User: The target is a TetR family transcriptional regulator from Salmonella enterica I.

Target sequence: MKLSAEVCDLSEDMRSTMDKGAQEIMALLARALEDGRNSHCLHFTGQPLPQAQVLYALWLGANLQAKISRSAAPLENALAHVKTIIATPEQ

Starting minibinder: GKKEEAKKRAKEKIKAAKKKLKKLKKEYSDNEELTELINLNIKIAESNEKPIEEDDDLDAQILMTYVVIAIMAVASIYVLAL

A model of the two together, with the target as the first chain:
């Protein structure tokens, strides 16, 4: 029981640290997206934070694929898709 | 004007992302899989840096896309390193 509690504490500390880091990163991404849209340098639909979360999830998946395949191709494909989503003029 | 300032900000952010990626590469140098992934992300950043420097007509929309991607690249490495 005590050892299990100590392991749970380590896992929760790691989860909490990752969550705080992810939240800070998402805020930075959302601010960059908002600044870009307000300056008319970026176009995308919806709110900055939800869009940042989607783009980050896409890029994270692309990095995992690149790691597994030992190839830049998943990153190049994801980059091309992101350019279509956030650089396309709003219709 | 606006395009020149956007180019300057994009160049600065991409350079900052490359610097962070190189720091992470040193920090995790004993992890070959992560080092290889960091190198792939550095390659992407470098491939997108030259068009910004050389193309005076490059759309500001495209420039800010590179800034977003540079931030996402650094964020992805932090998450995968944990």
């Amino acid at each position: 029981m005590k050892l299990s509690a100590e392991v749970c504490d380590l896992s929760e500390d790691m989860r909490s640290t990752m969550d705080k880091g992810a939240q800070e990163i998402m805020a930075l991404l959302a601010r960059a997206l908002e600044d870009g849209r307000n300056s008319h340098c970026l176009h995308f639909t919806g709110q900055p934070l939800p869009q940042a979360q989607v783009l980050y999830a896409l890029w994270l998946g692309a990095n995992l694929q690149a790691k597994i395949s030992r190839s830049a191709a998943p990153l190049e494909n994801a980059l091309a898709h992101v350019k279509t989503i956030i650089a396309t003029p709003e219709q | 004007g606006k395009k020149e300032e956007a180019k300057k900000r994009a160049k600065e952010k991409i350079k900052a992302a490359k610097k962070k990626l190189k720091k992470l590469k040193k920090e995790y140098s004993d992890n070959e899989e992560l080092t290889e992934l960091i190198n792939l992300n550095i390659k992407i950043a470098e491939s997108n840096e030259k068009p910004i420097e050389e193309d005076d007509d490059l759309d500001a929309q495209i420039l800010m896309t590179y800034v977003v991607i540079a931030i996402m690249a650094v964020a992805s490495i932090y998450v995968l390193a944990l």

Model: Every structure and binding effect discussed here is predicted; none is measured.

User: Which better describes the binder mutant Q61M: stronger than the starting design, or weaker?

Model: Much stronger, by prediction, so it becomes the incumbent, the design that further edits build on. The starting design has no reliable placement on the target, whereas the mutant settles with M61, in helix 3, against target C41 and A87. Methionine's flexible, nonpolar chain plausibly suits these small residues better than glutamine's amide.

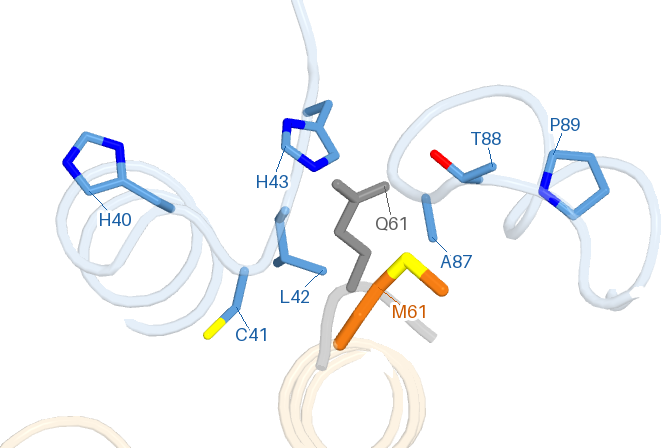
Binder edit Q61M near target C41 and A87, with the old side chain gray, the new one orange and target residues blue. Throughout, dashed lines are the polar contacts of just the one model drawn; a bond that most other predictions lack is treated as absent in the text.

User: Is S76V harmful or helpful to the complex?

Model: Very harmful in the prediction, so serine stays. Binder S76, in helix 3, rests against target L60 and N63; with valine, no dependable binding arrangement emerges. The branched side chain may be too bulky here.

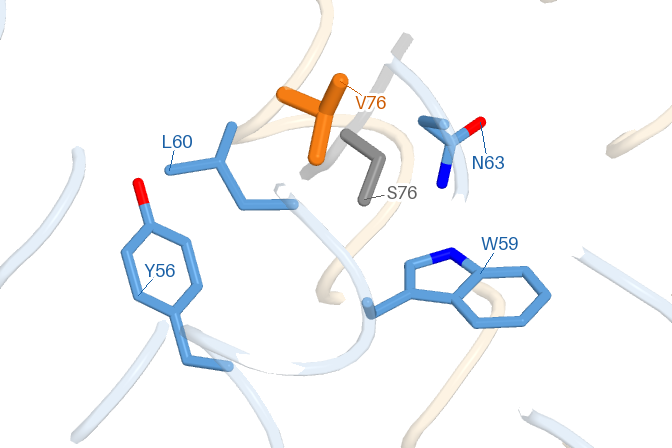
Binder edit S76V near target W59, L60 and N63.

User: Compared with the incumbent, does N48F improve binding?

Model: No, predicted binding declines sharply. Binder N48, in helix 2, has no consistent partner. Phenylalanine reaches target L79, and contacts appear with target K67 and K83, but binder M64 loses target D35 and C41, and binder M72 loses target Y56. Accommodating the ring seems to disturb helix 3.

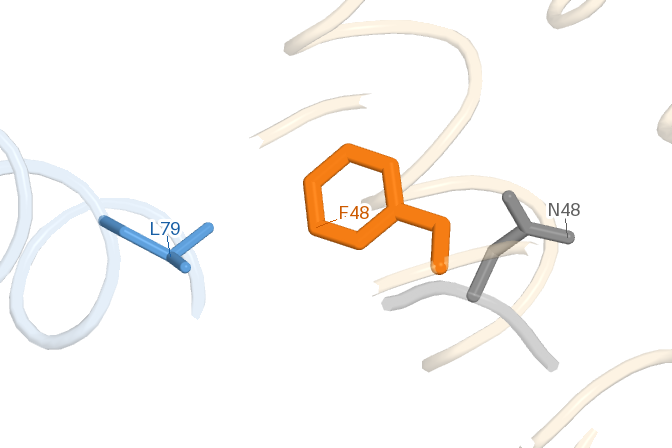
Binder edit N48F beside target L79.

User: Does I44G bring about stronger binding than the incumbent's?

Model: No, modelled binding weakens greatly. Binder I44, in helix 2, lies against target W59 and L75, and the glycine mutant cannot be placed with confidence. Glycine removes that hydrophobic side chain and may also loosen the helix.

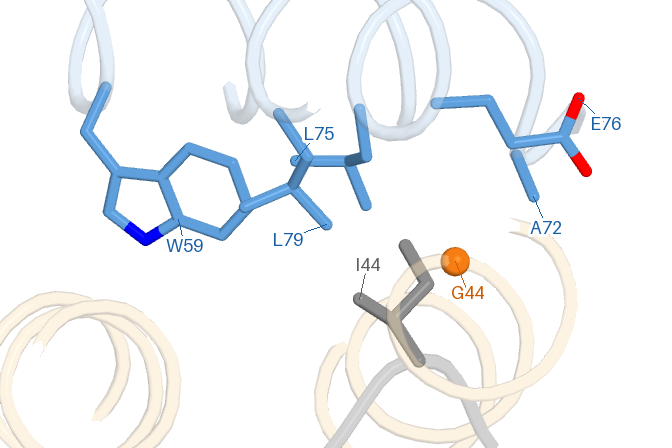
Binder edit I44G near target W59 and L75.

User: Does A73I make the binder stick better?

Model: Yes, it improves predicted binding and joins Q61M in the incumbent. Binder position 73, in helix 3, only grazes target W59 with either residue, so the benefit may be indirect. In helix 2, binder E36 gains target R70, and binder L37 trades target N63 for A66 and K67. Meanwhile, binder L40 loses target L75, and binder N41 loses its hydrogen bond to target W59. The larger isoleucine perhaps adjusts how helix 2 sits.

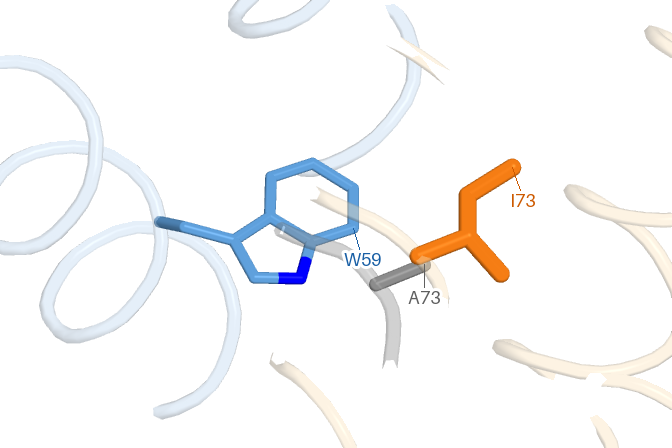
Binder edit A73I beside target W59.

User: Is the K2Q mutant a stronger binder than the incumbent, or a weaker one?

Model: Neither; it is predicted to bind about equally and is not kept. Binder K2, in helix 1, hydrogen bonds to the backbone of target S39, and glutamine also bonds to that residue. One polar side chain apparently substitutes for the other.

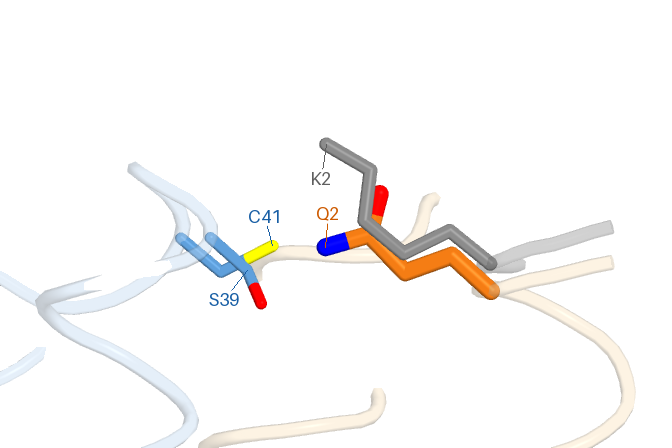
Binder edit K2Q near target S39 and C41.

User: Are K2H, E33D and T65Q together harmful or helpful?

Model: Helpful, by prediction, and all three enter the incumbent. In helix 2, binder E33 only brushes target K67, whereas the shorter D33 forms a salt bridge with target R70. In helix 3, binder T65 meets target K83, I86 and A87, of which glutamine keeps only I86. Histidine at binder position 2 gives up the bond to target S39, and binder M72 exchanges target V82 for L29. The new charge pair is a plausible reason for the gain, but no edit is isolated.

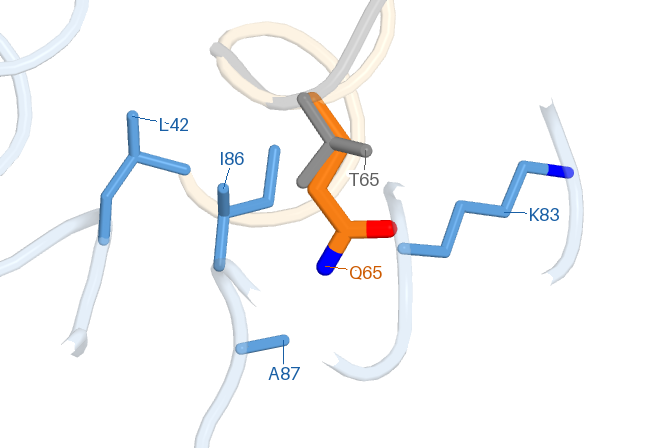
Binder edit T65Q near target K83, I86 and A87.

User: Against the incumbent, does the mutant with A60E, I62S and M72I show improved binding?

Model: No, computed binding falls steeply. All three edits lie in helix 3. Binder M72 nestles among target L29, L55, W59 and L79, with a backbone hydrogen bond to W59; isoleucine retains only the packing with L29 and W59. Binder E60 leans more on target C41 than alanine does, and binder S62 newly skims target T88. Despite some gains elsewhere, salt bridges to target D35 and R70 disappear. Losing methionine's reach may matter, though the edits are confounded.

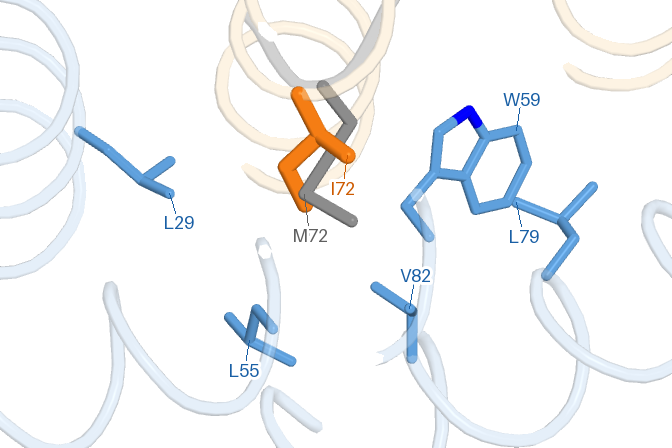
Binder edit M72I among target L29, L55, W59 and L79.

User: Does S76V bring about stronger binding in the present incumbent?

Model: No, predicted binding weakens severely. Here binder S76 hydrogen bonds to target W59. Valine has no hydroxyl and makes only glancing contact with target W59 and N63, while binder V79 loses target N63 and binder L82 loses target L60. The site appears to favor a small, polar residue.

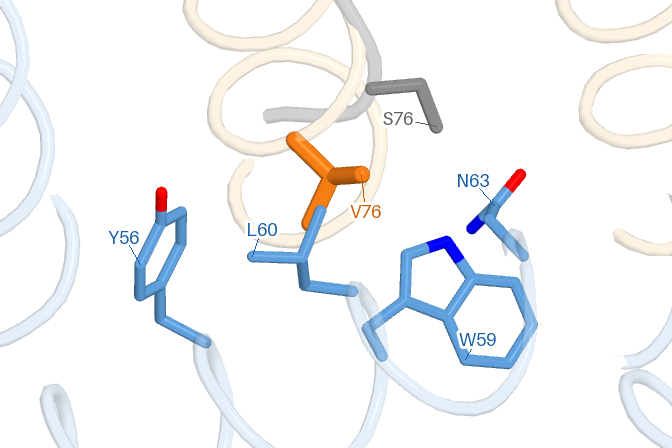
Binder edit S76V near target W59, L60 and N63.

User: Do H2Q, M72I and S76V together make the binder stick better?

Model: No, they make expected binding far worse, leaving no trustworthy placement. Binder H2 has no regular partner to lose, but binder M72 and S76 both engage target W59, so their replacement is the likelier cause.

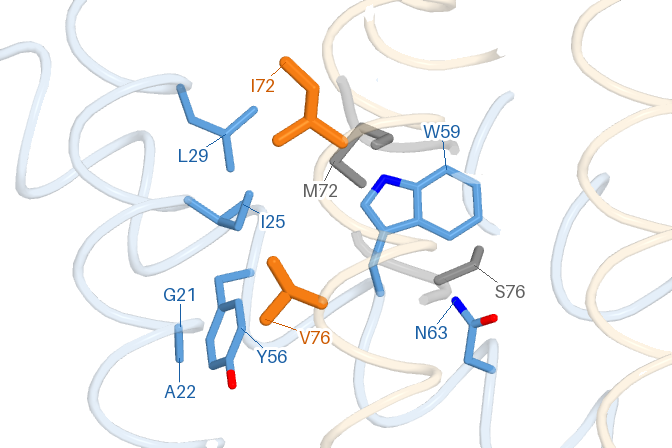
Binder edits M72I and S76V near target L29, Y56, W59 and N63.

User: Which describes L40W: stronger than the incumbent, or weaker?

Model: Weaker, according to the prediction. Binder L40, in helix 2, sits against target A66, R70, S71 and A72. Tryptophan keeps those neighbors, but target R70 loses its salt bridge with binder D33 and its packing with binder E36. The large ring may crowd the arginine away from them.

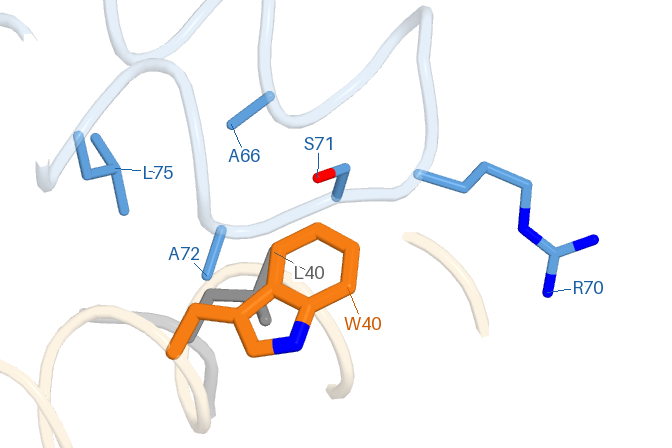
Binder edit L40W near target A66, R70, S71 and A72.

User: Is M72I alone harmful or helpful?

Model: Predicted to be very harmful. Binder M72 spans target L29, L55, W59 and L79, and with isoleucine the binder finds no convincing position. Both residues are hydrophobic, so shape probably decides: isoleucine is shorter and branches near the backbone. This edit could by itself account for the decline of both combinations containing it.

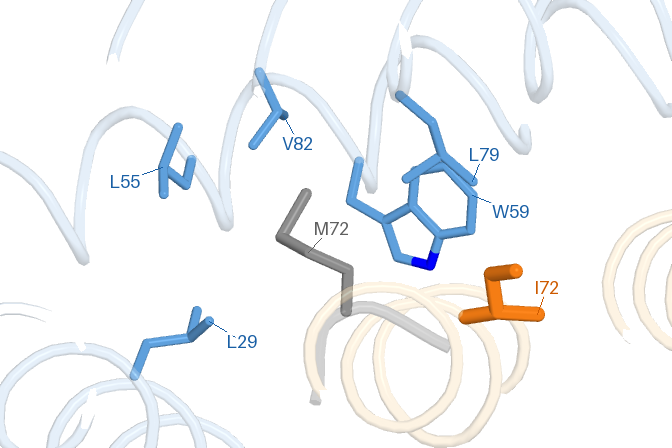
Binder edit M72I, overlaid on the incumbent's pose, near target L29, L55, W59 and L79.

User: Relative to the incumbent, does L40E improve binding?

Model: No, modelled binding drops a long way. The fit of binder L40 against target A66, R70, S71 and A72 gives way to an uncertain placement. Although glutamate might seem a partner for the arginine, this patch apparently prefers a medium-sized nonpolar residue.

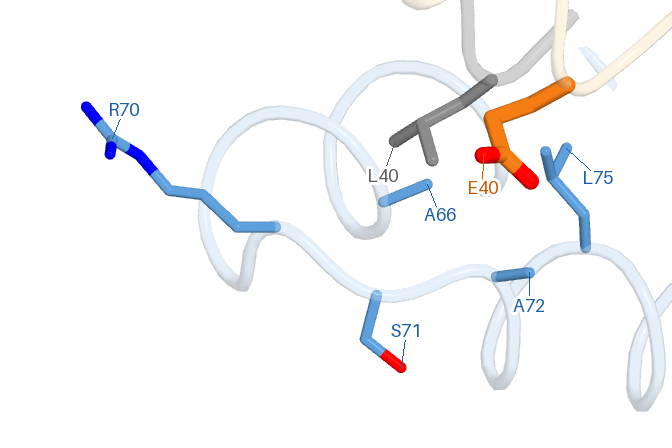
Binder edit L40E near target A66, R70 and A72.

User: Do E32P, L40W and S76V bring about stronger binding?

Model: No, computed binding is much weaker. Binder position 32, in helix 2, has no lasting target contact either way. Binder W40 keeps leucine's partners, while binder V76 meets target N63 without serine's bond to target W59. Binder N48 gains a hydrogen bond to target K83, but some packing with target Y56, A66 and R70 goes. L40W and S76V are each unfavorable alone, so proline's share is unclear.

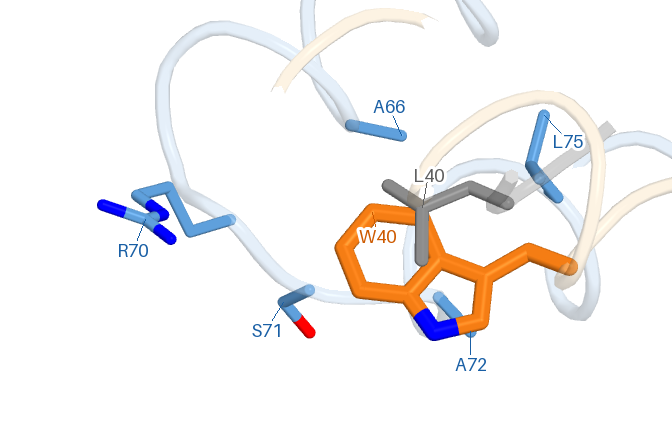
Binder edit L40W beside target A66, R70 and S71.

User: Do L40W, S47D and S76V make the binder stick better?

Model: No, they make predicted binding far worse. Binder W40 adds target L75, and binder position 47, in helix 2, stays without a steady partner. Binder V76 again trades the bond to target W59 for contact with target N63. Binder I44 and M72 swap some partners, and binder E36 loses its packing with target R70. The added contacts apparently cannot offset S76V.

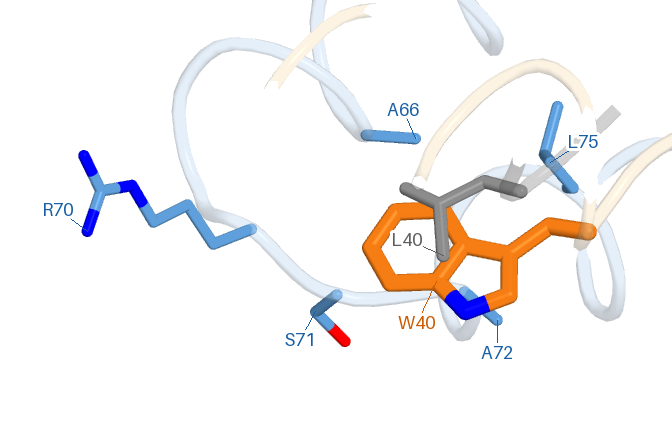
Binder edit L40W near target R70, A72 and L75.

User: On the present incumbent, does N48F give a stronger binder or a weaker one?

Model: A much weaker one, by prediction. Phenylalanine presses against target L79, which binder N48 scarcely reaches, and binder M72 gains target V82. However, binder L40 loses target A66 and R70, and binder V79 loses target Y56. Again, a local gain seems to unseat other parts of the interface.

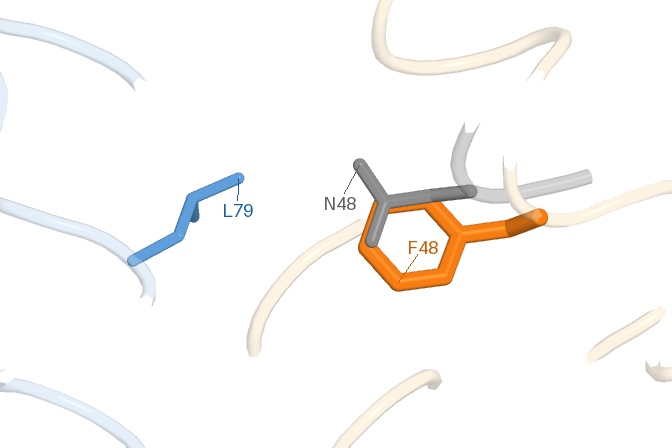
Binder edit N48F next to target L79.

User: Is A60E alone harmful or helpful?

Model: Neither; it is computed to be roughly neutral and is not carried forward. Glutamate makes fuller contact with target C41 than binder A60 does, with no evident benefit. It is therefore unlikely to explain the decline seen alongside I62S and M72I.

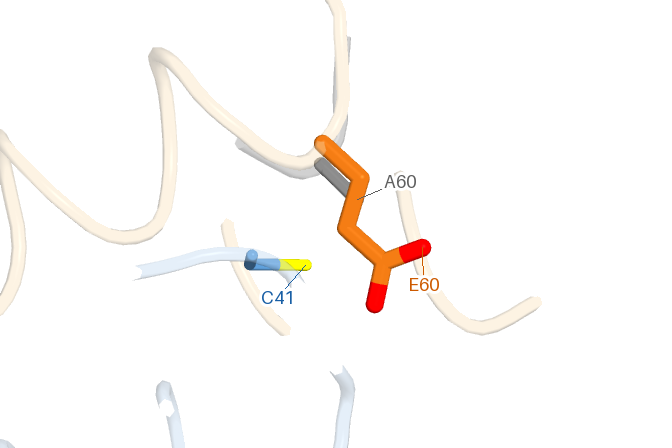
Binder edit A60E beside target C41.

User: Compared with the incumbent, do H2N, L37M and L82K improve binding?

Model: No, predicted binding declines heavily. Binder L82, in the terminal loop, covers target M18 and L60, whereas lysine holds no stable contact. At binder position 37, in helix 2, methionine keeps target K67 but exchanges target A66 for N63. Binder D33 and L40 both lose target R70, and binder position 2 remains unengaged. A charge beside a hydrophobic patch and a shift in helix 2 could both contribute, but cannot be separated here.

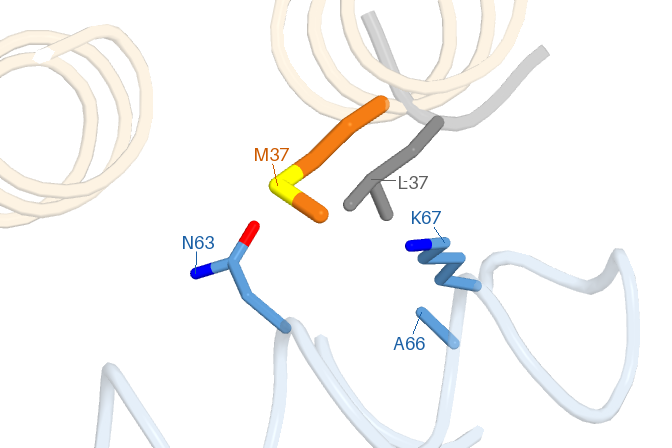
Binder edit L37M near target N63, A66 and K67.

User: Which design is best overall?

Model: The incumbent carrying K2H, E33D, Q61M, T65Q and A73I. It is predicted to bind far better than the starting design, with a confidently modelled interface.

Final sequence: GHKEEAKKRAKEKIKAAKKKLKKLKKEYSDNEDLTELINLNIKIAESNEKPIEEDDDLDAMILMQYVVIAIMIVASIYVLAL

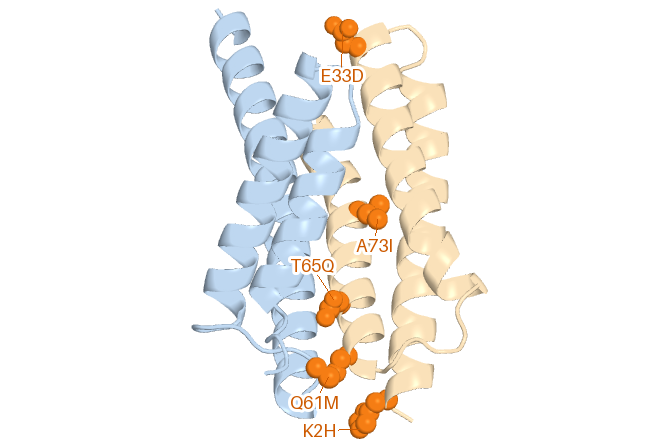
The whole final complex, with the target pale blue, the binder pale orange and side chains that differ from the start as orange spheres.

User: What does this target want from a binder?

Model: The predictions favor a largely hydrophobic face on helix 3, with flexible methionines at binder position 61, against target C41, and position 72, among target L29, L55, W59 and L79. They prefer isoleucine to alanine at binder position 73, and a small serine at 76 that bonds to target W59. Binder V79 and L82 extend this face over target L60, though neither is tested alone.

On helix 2, they favor binder L40 against target A66 and A72, and binder I44 against target L75. Acidic binder D33 and E36 pair with target R70, while binder R9, in helix 1, pairs with target D35; the individual value of these salt bridges is untested. Binder positions 2 and 60 appear tolerant.

The predictions argue against valine at binder position 76, isoleucine at 72, glycine at 44, phenylalanine at 48, and glutamate or, less severely, tryptophan at 40. Extra bulk that gains one contact can cost more elsewhere in the interface.